Substitutions in a nanobody against a Bacillota ribosome-associated protein

The target is a ribosome-associated protein from Bacillota, possibly just one domain of it: MYKEIKIQEEYIKLDQLLKMADLVQSGGHAKLMIQDGMVKLNGIKEYQRGKKIRVGDVVEIQGNKVKVIE

The starting binder is a 122-residue nanobody: EVQLLESGGGEVQPGGSLRLSCAASGFTFSSFLMSWYRQAPGKQREWVSVISHSGRTAYAESVKGRFTISRDNAKNTLYLQMSSLRAEDTAVYYCTSFGDSPRDSGGYVNYWGQGTLVTVKP

Co-folded model of the target and the binder:
């Protein structure tokens, strides 16, 4: 599945992006998924829940891809 | 062939308890993140709880303090202990697993069971 999320700020934190996209249901859920290596940023596992995600980045979790757009 | 087989559902009075089980086969259970989801009639499926391969847990706010997720890696079984049940907990409960693909480096796989019905009677 593929989703696009618009942001108006310079960036969004990874855990916030996952919540906004309805791919996790709480901060604790996001933290667990990210720190457990279940999330990729631009094809590479990302372990930092506060990682800054910018326009053009692609995040993947559980077979879902999210692209951040303007 | 991967299988996730839920059991332990049934009818229960408000305030009662149930223990759900999910028997897993066909993958390396101990390496996988395991979750419970539920779907009430006419509603969207919702996440209930998750347990990591290392035993870290998280819960939906609506069940925190009432439900406990656990796993027994020796028996390839996921559990959900449900207590203080309410009518709003009535739903089909699904066992899910998520982890690295054994066939495709860098890929993920996500498996789902068929579900077990929990009915909390008024």
């Amino acid at each position: 599945m593929y989703k696009e999320i618009k942001i108006q700020e310079e960036y969004i934190k990874l855990d916030q992006l996952l919540k906004m996209a309805d791919l996790v249901q709480s901060g604790g859920h996001a933290k667990l998924m990210i720190q457990d290596g279940m999330v990729k940023l631009n094809g590479i596992k990302e372990y930092q829940r506060g990682k800054k995600i910018r326009v053009g980045d692609v995040v993947e979790i559980q077979g879902n891809k999210v692209k951040v757009i303007e | 062939e991967v299988q996730l087989l839920e059991s332990g559902g049934g009818e229960v009075q408000p305030g009662g308890s149930l223990r759900l089980s999910c028997a897993a086969s066909g993958f390396t259970f101990s390496s996988f993140l395991m979750s419970w989801y539920r779907q009430a009639p006419g509603k969207q499926r919702e996440w209930v709880s998750v347990i990591s391969h290392s035993g870290r847990t998280a819960y939906a706010e609506s069940v925190k303090g009432r439900f406990t997720i656990s796993r027994d890696n020796a028996k390839n079984t996921l559990y959900l202990q449900m207590s203080s049940l309410r009518a709003e907990d009535t739903a089909v409960y699904y066992c899910t697993s998520f982890g690295d693909s054994p066939r495709d480096s860098g890929g993920y796989v996500n498996y789902w069971g068929q579900g077990t019905l929990v009915t909390v009677k008024p």

The site includes a helical stretch of the target (G28, H29, L32, M33, D36), the loop after it (G37 to K40), and nearby Q25, S26, K45, E60 and Q62. Everything said here about structures and binding comes from computation, with nothing measured. Numbering runs sequentially along each chain, not by an antibody scheme. Substitutions are always in the binder, and each variant is built on the best design so far, which I call the template.

The first variant is S52D in CDR2. The starting design has no reliable pose, so the serine's contacts are unknown. For S52D, the model expects binding to fall. The variant cannot be placed reliably either, so no contacts explain the drop.

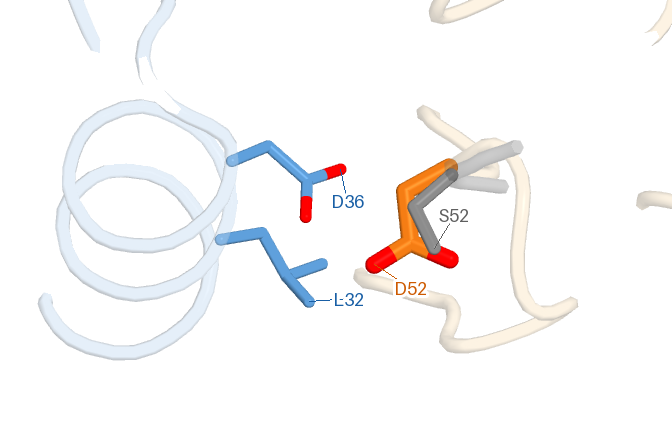
S52D beside target L32 and D36, with the old side chain in gray, the new one in orange and target residues in blue. Here and below, any dashes link polar atoms that lie close in one sampled model; the description keeps to bonds found in a majority of the models.

A58Y+D100T enlarges a CDR2 residue and removes a CDR3 charge, again with no known contacts beforehand. The way I read the prediction, the pair is a loss for binding. The pose stays uncertain, and the two effects cannot be separated.

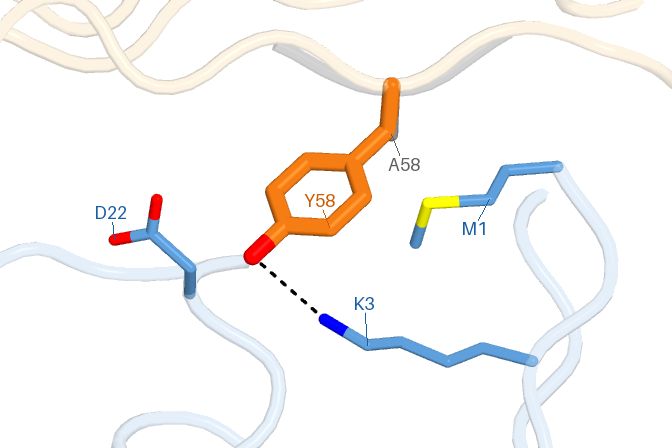
A58Y with target M1, K3 and D22, the old binder laid onto the new pose.

A58S+G99F replaces two small residues whose partners are likewise unknown. If you make this pair, predicted binding goes down. The added hydroxyl and ring bring no dependable pose to interpret.

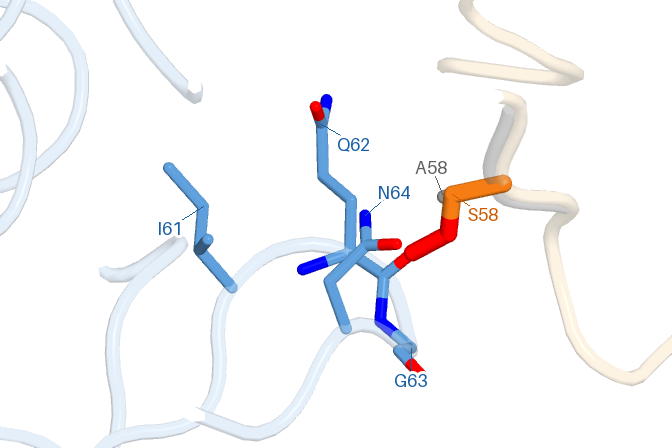
A58S with target I61, Q62, G63 and N64, the old binder laid onto the new pose.

F98Y adds a hydroxyl to a CDR3 ring that has no assigned contacts. Once it is made, the binder is expected to grip the target more tightly than the template does. A credible pose appears, with Y98 lying against target M33, M38 and Q62 and hydrogen bonding to the Q62 backbone. Methionines make good partners for a ring, and the hydroxyl probably helps locate it in this background. This becomes the template.

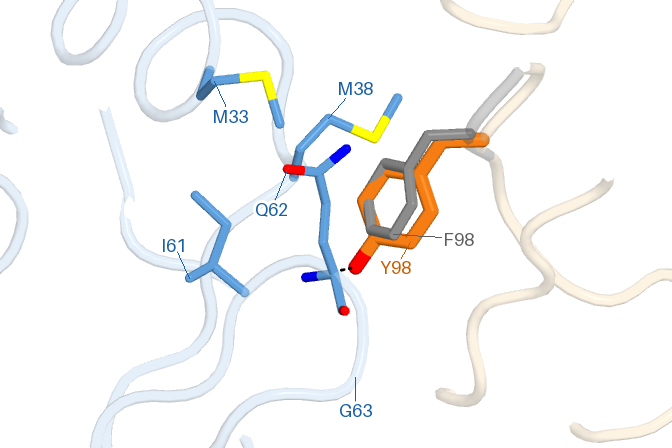
F98Y among target M33, M38 and Q62.

H53N changes a CDR2 histidine that hydrogen bonds to target D36. By the model, this binder should bind less avidly than the template. The pose becomes uncertain again, perhaps because asparagine is shorter and can never offer the aspartate a positive charge.

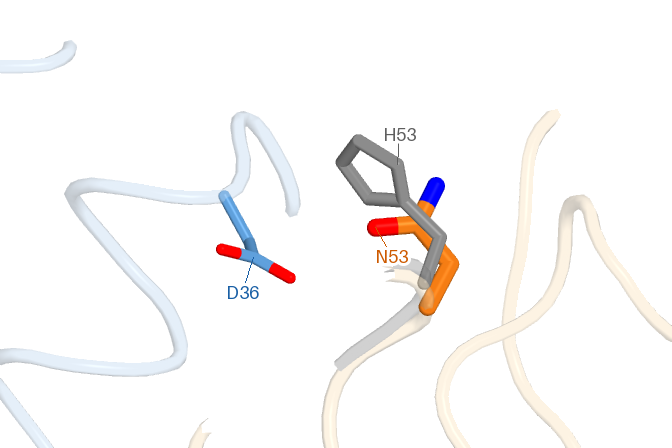
H53N next to target D36.

Y98V+D100Y replaces both the tyrosine resting on target M33, M38 and Q62 and the aspartate that forms a salt bridge with target K45. Were the binder to take on both, the predicted result would be a large loss of binding. No trustworthy pose remains. Losing the charge pair is a plausible cause, but this variant does not isolate it.

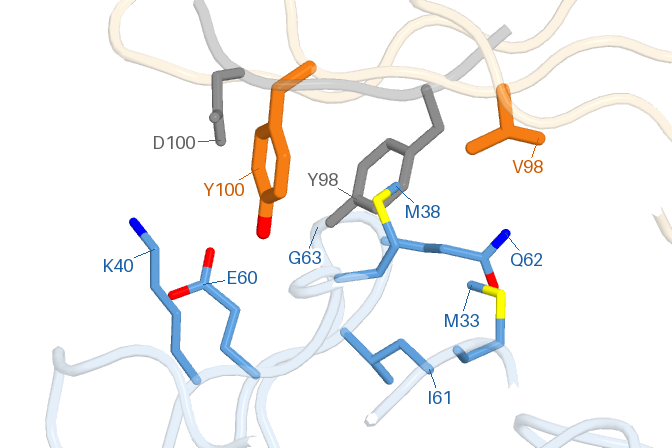
Y98V+D100Y with target M33, M38, K40, E60 and Q62.

In R56D+Y108F, the old CDR2 arginine forms a salt bridge with target D36, while the CDR3 tyrosine touches target M38, K40 and K45 and hydrogen bonds to the G37 backbone. The model expects binding to rise. D56 only grazes target L32, and F108 lies against G37, M38, K40 and K45. Binder H53 also gains packing against target D36, and binder Y98 a hydrogen bond to the target M38 backbone. Better seating of these neighbors may outweigh the two lost polar contacts. Both substitutions enter the template, with neither earning the credit alone.

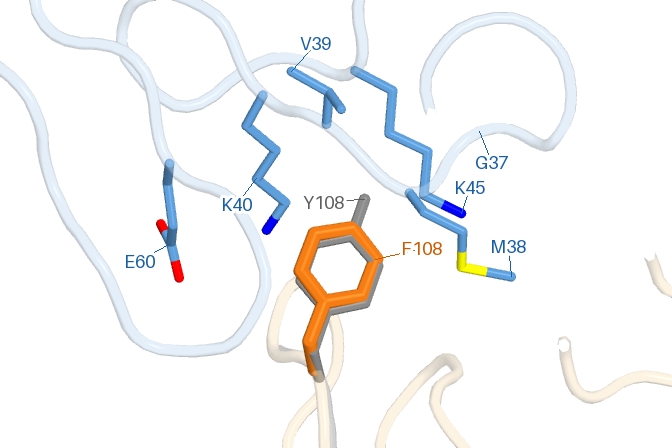
Y108F against target G37, M38, K40 and K45.

L33F alters a CDR1 leucine nestled among target L32, M33, D36 and M38. As I see the prediction, this is a heavy loss for binding. The model can no longer place the binder with confidence, which suggests that the spot has too little room for a rigid ring.

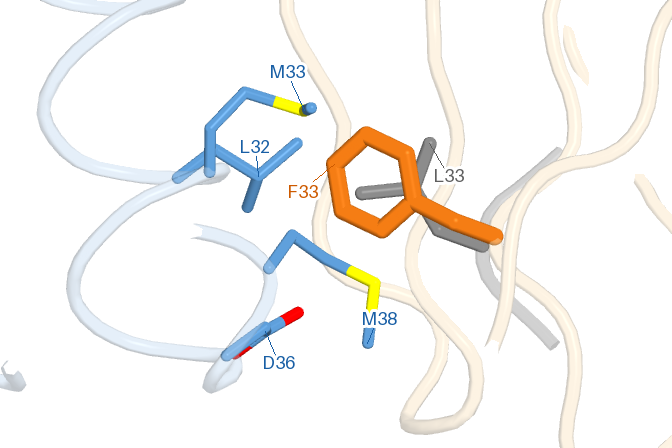
L33F among target L32, M33, D36 and M38.

S52K+Y98H changes the serine sitting against target L32 and D36, plus the tyrosine on target M33, M38 and Q62. If you make both, computed binding goes down sharply. There is no reliable pose. Lysine may crowd the helix, or histidine may be too polar for the methionines.

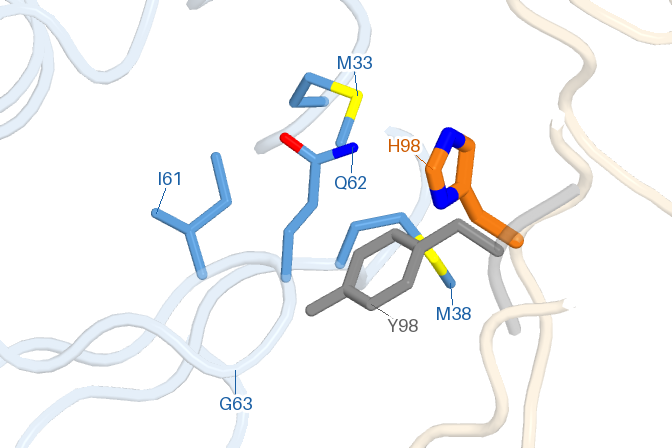
Y98H with target M33, M38 and Q62.

S52M+H53N replaces that same serine and the histidine bonded to target D36. With both made, the binder is predicted to grip far more loosely than the template does. Its placement is uncertain. H53N was already unfavorable alone, and methionine may add crowding.

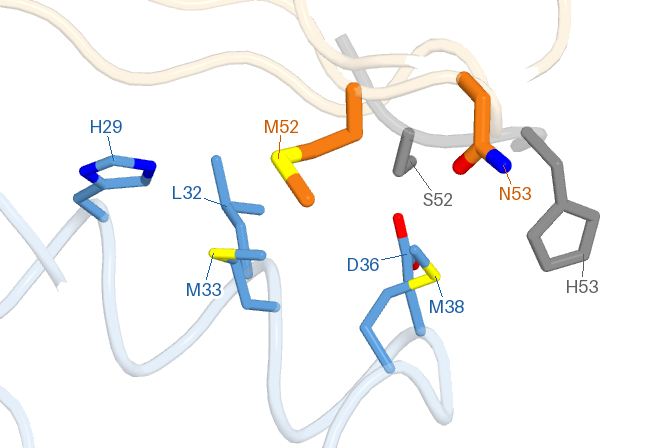
S52M+H53N facing target H29, L32, M33, D36 and M38.

F108E puts an acid in place of the ring covering target G37, M38, K40 and K45. In the model, this binder should bind far less avidly than the template. Despite the two lysines nearby, no convincing pose forms. The carboxylate might be costly to strip of water here, or be repelled by target E60.

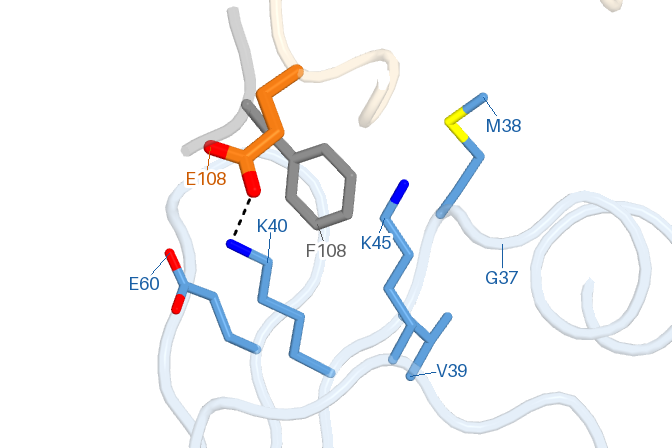
F108E near target M38, K40, K45 and E60.

H53R returns to the histidine that touches and hydrogen bonds to target D36. Were the binder to take it on, the expected result would be improved binding. R53 keeps the bond from its own backbone to target D36, forms a salt bridge with that residue, bonds to its backbone and reaches target M38. Length and positive charge probably both help, which fits asparagine's poor showing. R53 joins the template.

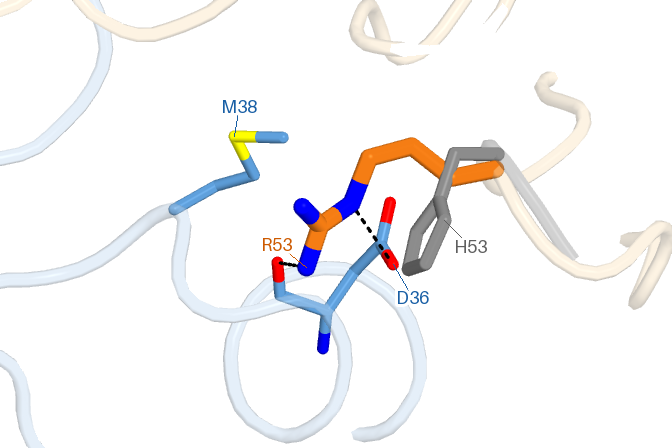
H53R with target D36 and M38.

Y98F+F108Y restores two starting residues. In the template, Y98 touches target M33, M38 and Q62, and F108 touches target M38, V39, K40 and K45. For this pair, the model expects binding to fall. F98 keeps the packing but loses the hydrogen bonds to the target backbone at M38 and Q62, while Y108 gains bonds to it at G37 and V39. The hydroxyl seems more useful on the ring at 98, consistent with F98Y alone.

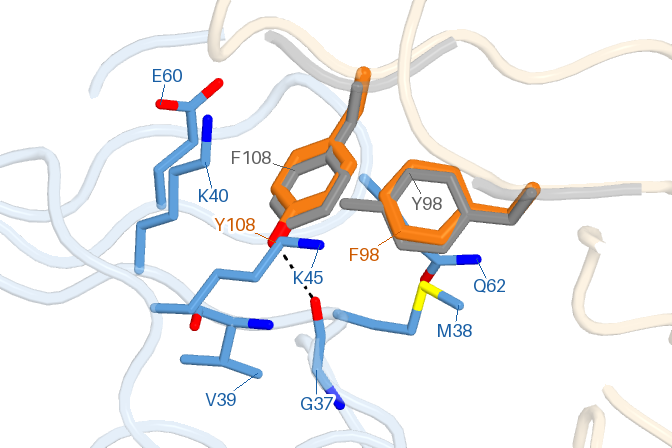
Y98F+F108Y with target G37, M38, V39, K40 and Q62.

G99L enlarges a CDR3 glycine that just brushes target M38. My reading of the prediction is a major loss for binding. L99 finds no lasting partner. Binder Y37 and G107 gain hydrogen bonds to target Q62 and K40 respectively, but binder S52 loses its packing on the helix and R53 its bond to the target D36 backbone. The leucine may reshape CDR3 and tilt the binder.

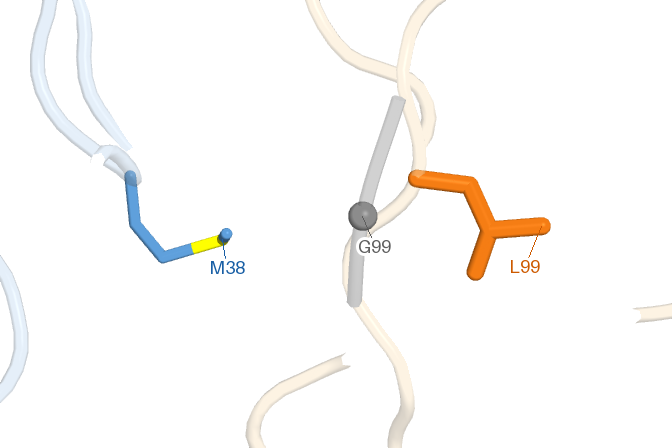
G99L beside target M38.

F108S removes the ring spanning target M38, V39, K40 and K45. If you make it, predicted binding stays about where it is. S108 merely skims target K40, and binder Y98 loses its contact with target M33 and its bond to the M38 backbone. The contacts don't explain this tolerance, but it suggests that F108E suffered from its charge more than from the missing ring. The template keeps F108.

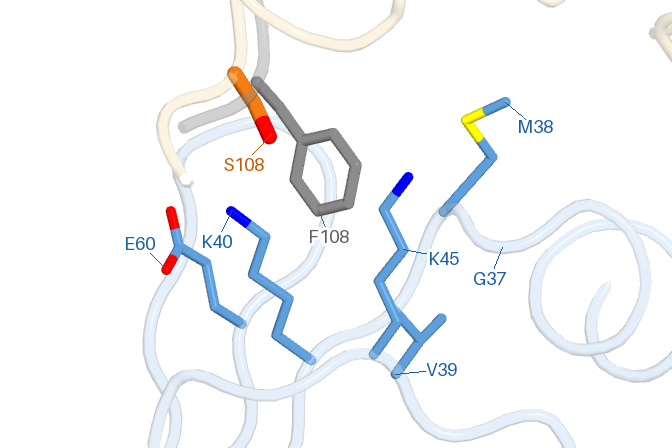
F108S with target M38, V39, K40 and K45.

R53H+G107W replaces the arginine paired with target D36 and a CDR3 glycine in glancing contact with target K40. Once both are made, the modelled grip is looser than the template's. H53 still hydrogen bonds to target D36 but lacks the salt bridge and the M38 contact, while W107 hardly reaches K40. The reversal at 53 is the likelier cause, given H53R alone.

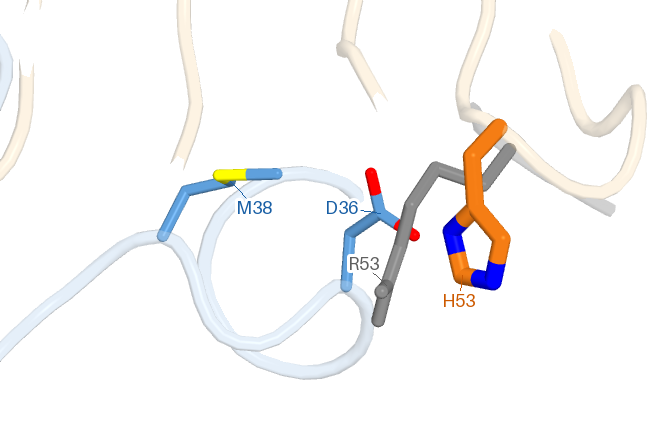
R53H with target D36 and M38.

A58V+Y98V changes an alanine that scarcely reaches target G28, H29 and L32, and the tyrosine on target M33, M38 and Q62. The prediction is that this binder should bind more avidly than the template. V58 now sits properly against all three helix residues, while V98 keeps contact with target M38 and Q62 without the hydrogen bonds. Better filling at 58 may offset the smaller residue at 98, though neither is tested alone. The result also points toward D100Y as the trouble in Y98V+D100Y, albeit on a different template. Both valines are carried forward.

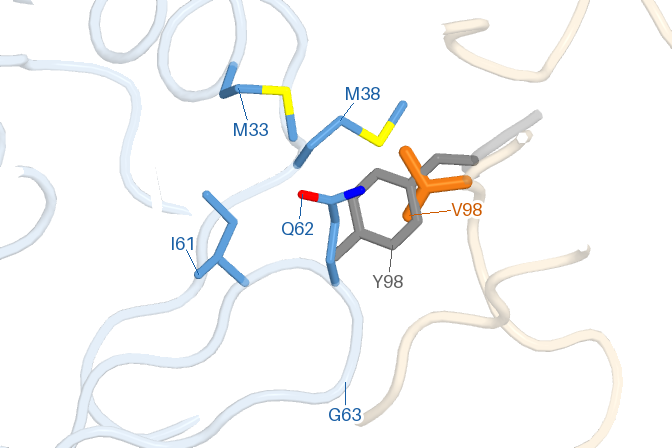
Y98V with target M33, M38 and Q62.

L33D+S52H replaces the leucine on target M33, D36 and M38 and the serine on target L32 and D36. Were the binder to take on both, the computed result would be a severe loss of binding. No pose is dependable. An acid beside target D36 and a ring in the serine's small space are both plausible causes.

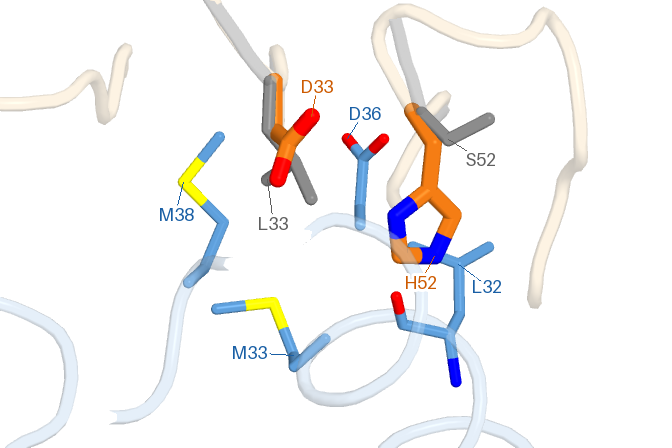
L33D+S52H with target L32, M33, D36 and M38, the variant laid onto the earlier design's pose.

The best design is the start with H53R+R56D+A58V+F98V+Y108F, which has a confidently modelled interface and is predicted to bind far better than the start: EVQLLESGGGEVQPGGSLRLSCAASGFTFSSFLMSWYRQAPGKQREWVSVISRSGDTVYAESVKGRFTISRDNAKNTLYLQMSSLRAEDTAVYYCTSVGDSPRDSGGFVNYWGQGTLVTVKP

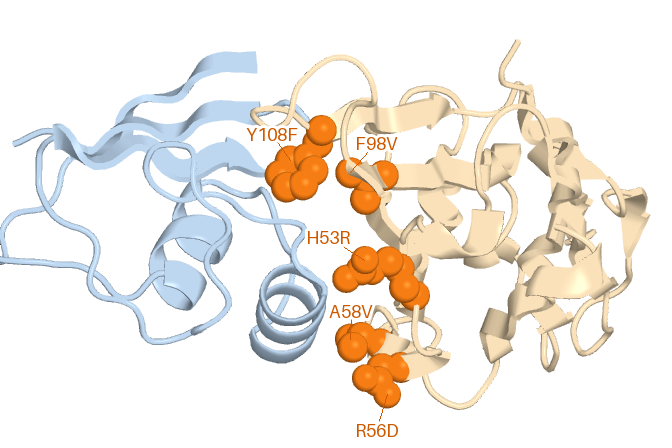
The final complex, with the target in pale blue, the binder in pale orange and side chains that differ from the start as orange spheres.

For this target, the predictions favor compact nonpolar side chains over the helix and M38. Binder L33 covers the two methionines, V50 and V58 meet target L32, and framework W47 adds contact with target Q25 and H29. Around that patch they favor two charge pairs, binder R53 with target D36 and binder D100 with target K45, although D100 was only changed alongside other residues.

In CDR3, position 98 packs against target M38 and Q62, either as tyrosine or as valine in the company of V58. Phenylalanine at 108 covers the target loop, with serine tolerated, and the backbone of binder G106 bonds to target K40. The predictions argue against a ring at 33, asparagine at 53, an acid at 108 and bulk in place of G99. They also lean toward keeping S52, since every replacement fared worse, though only S52D was tried alone.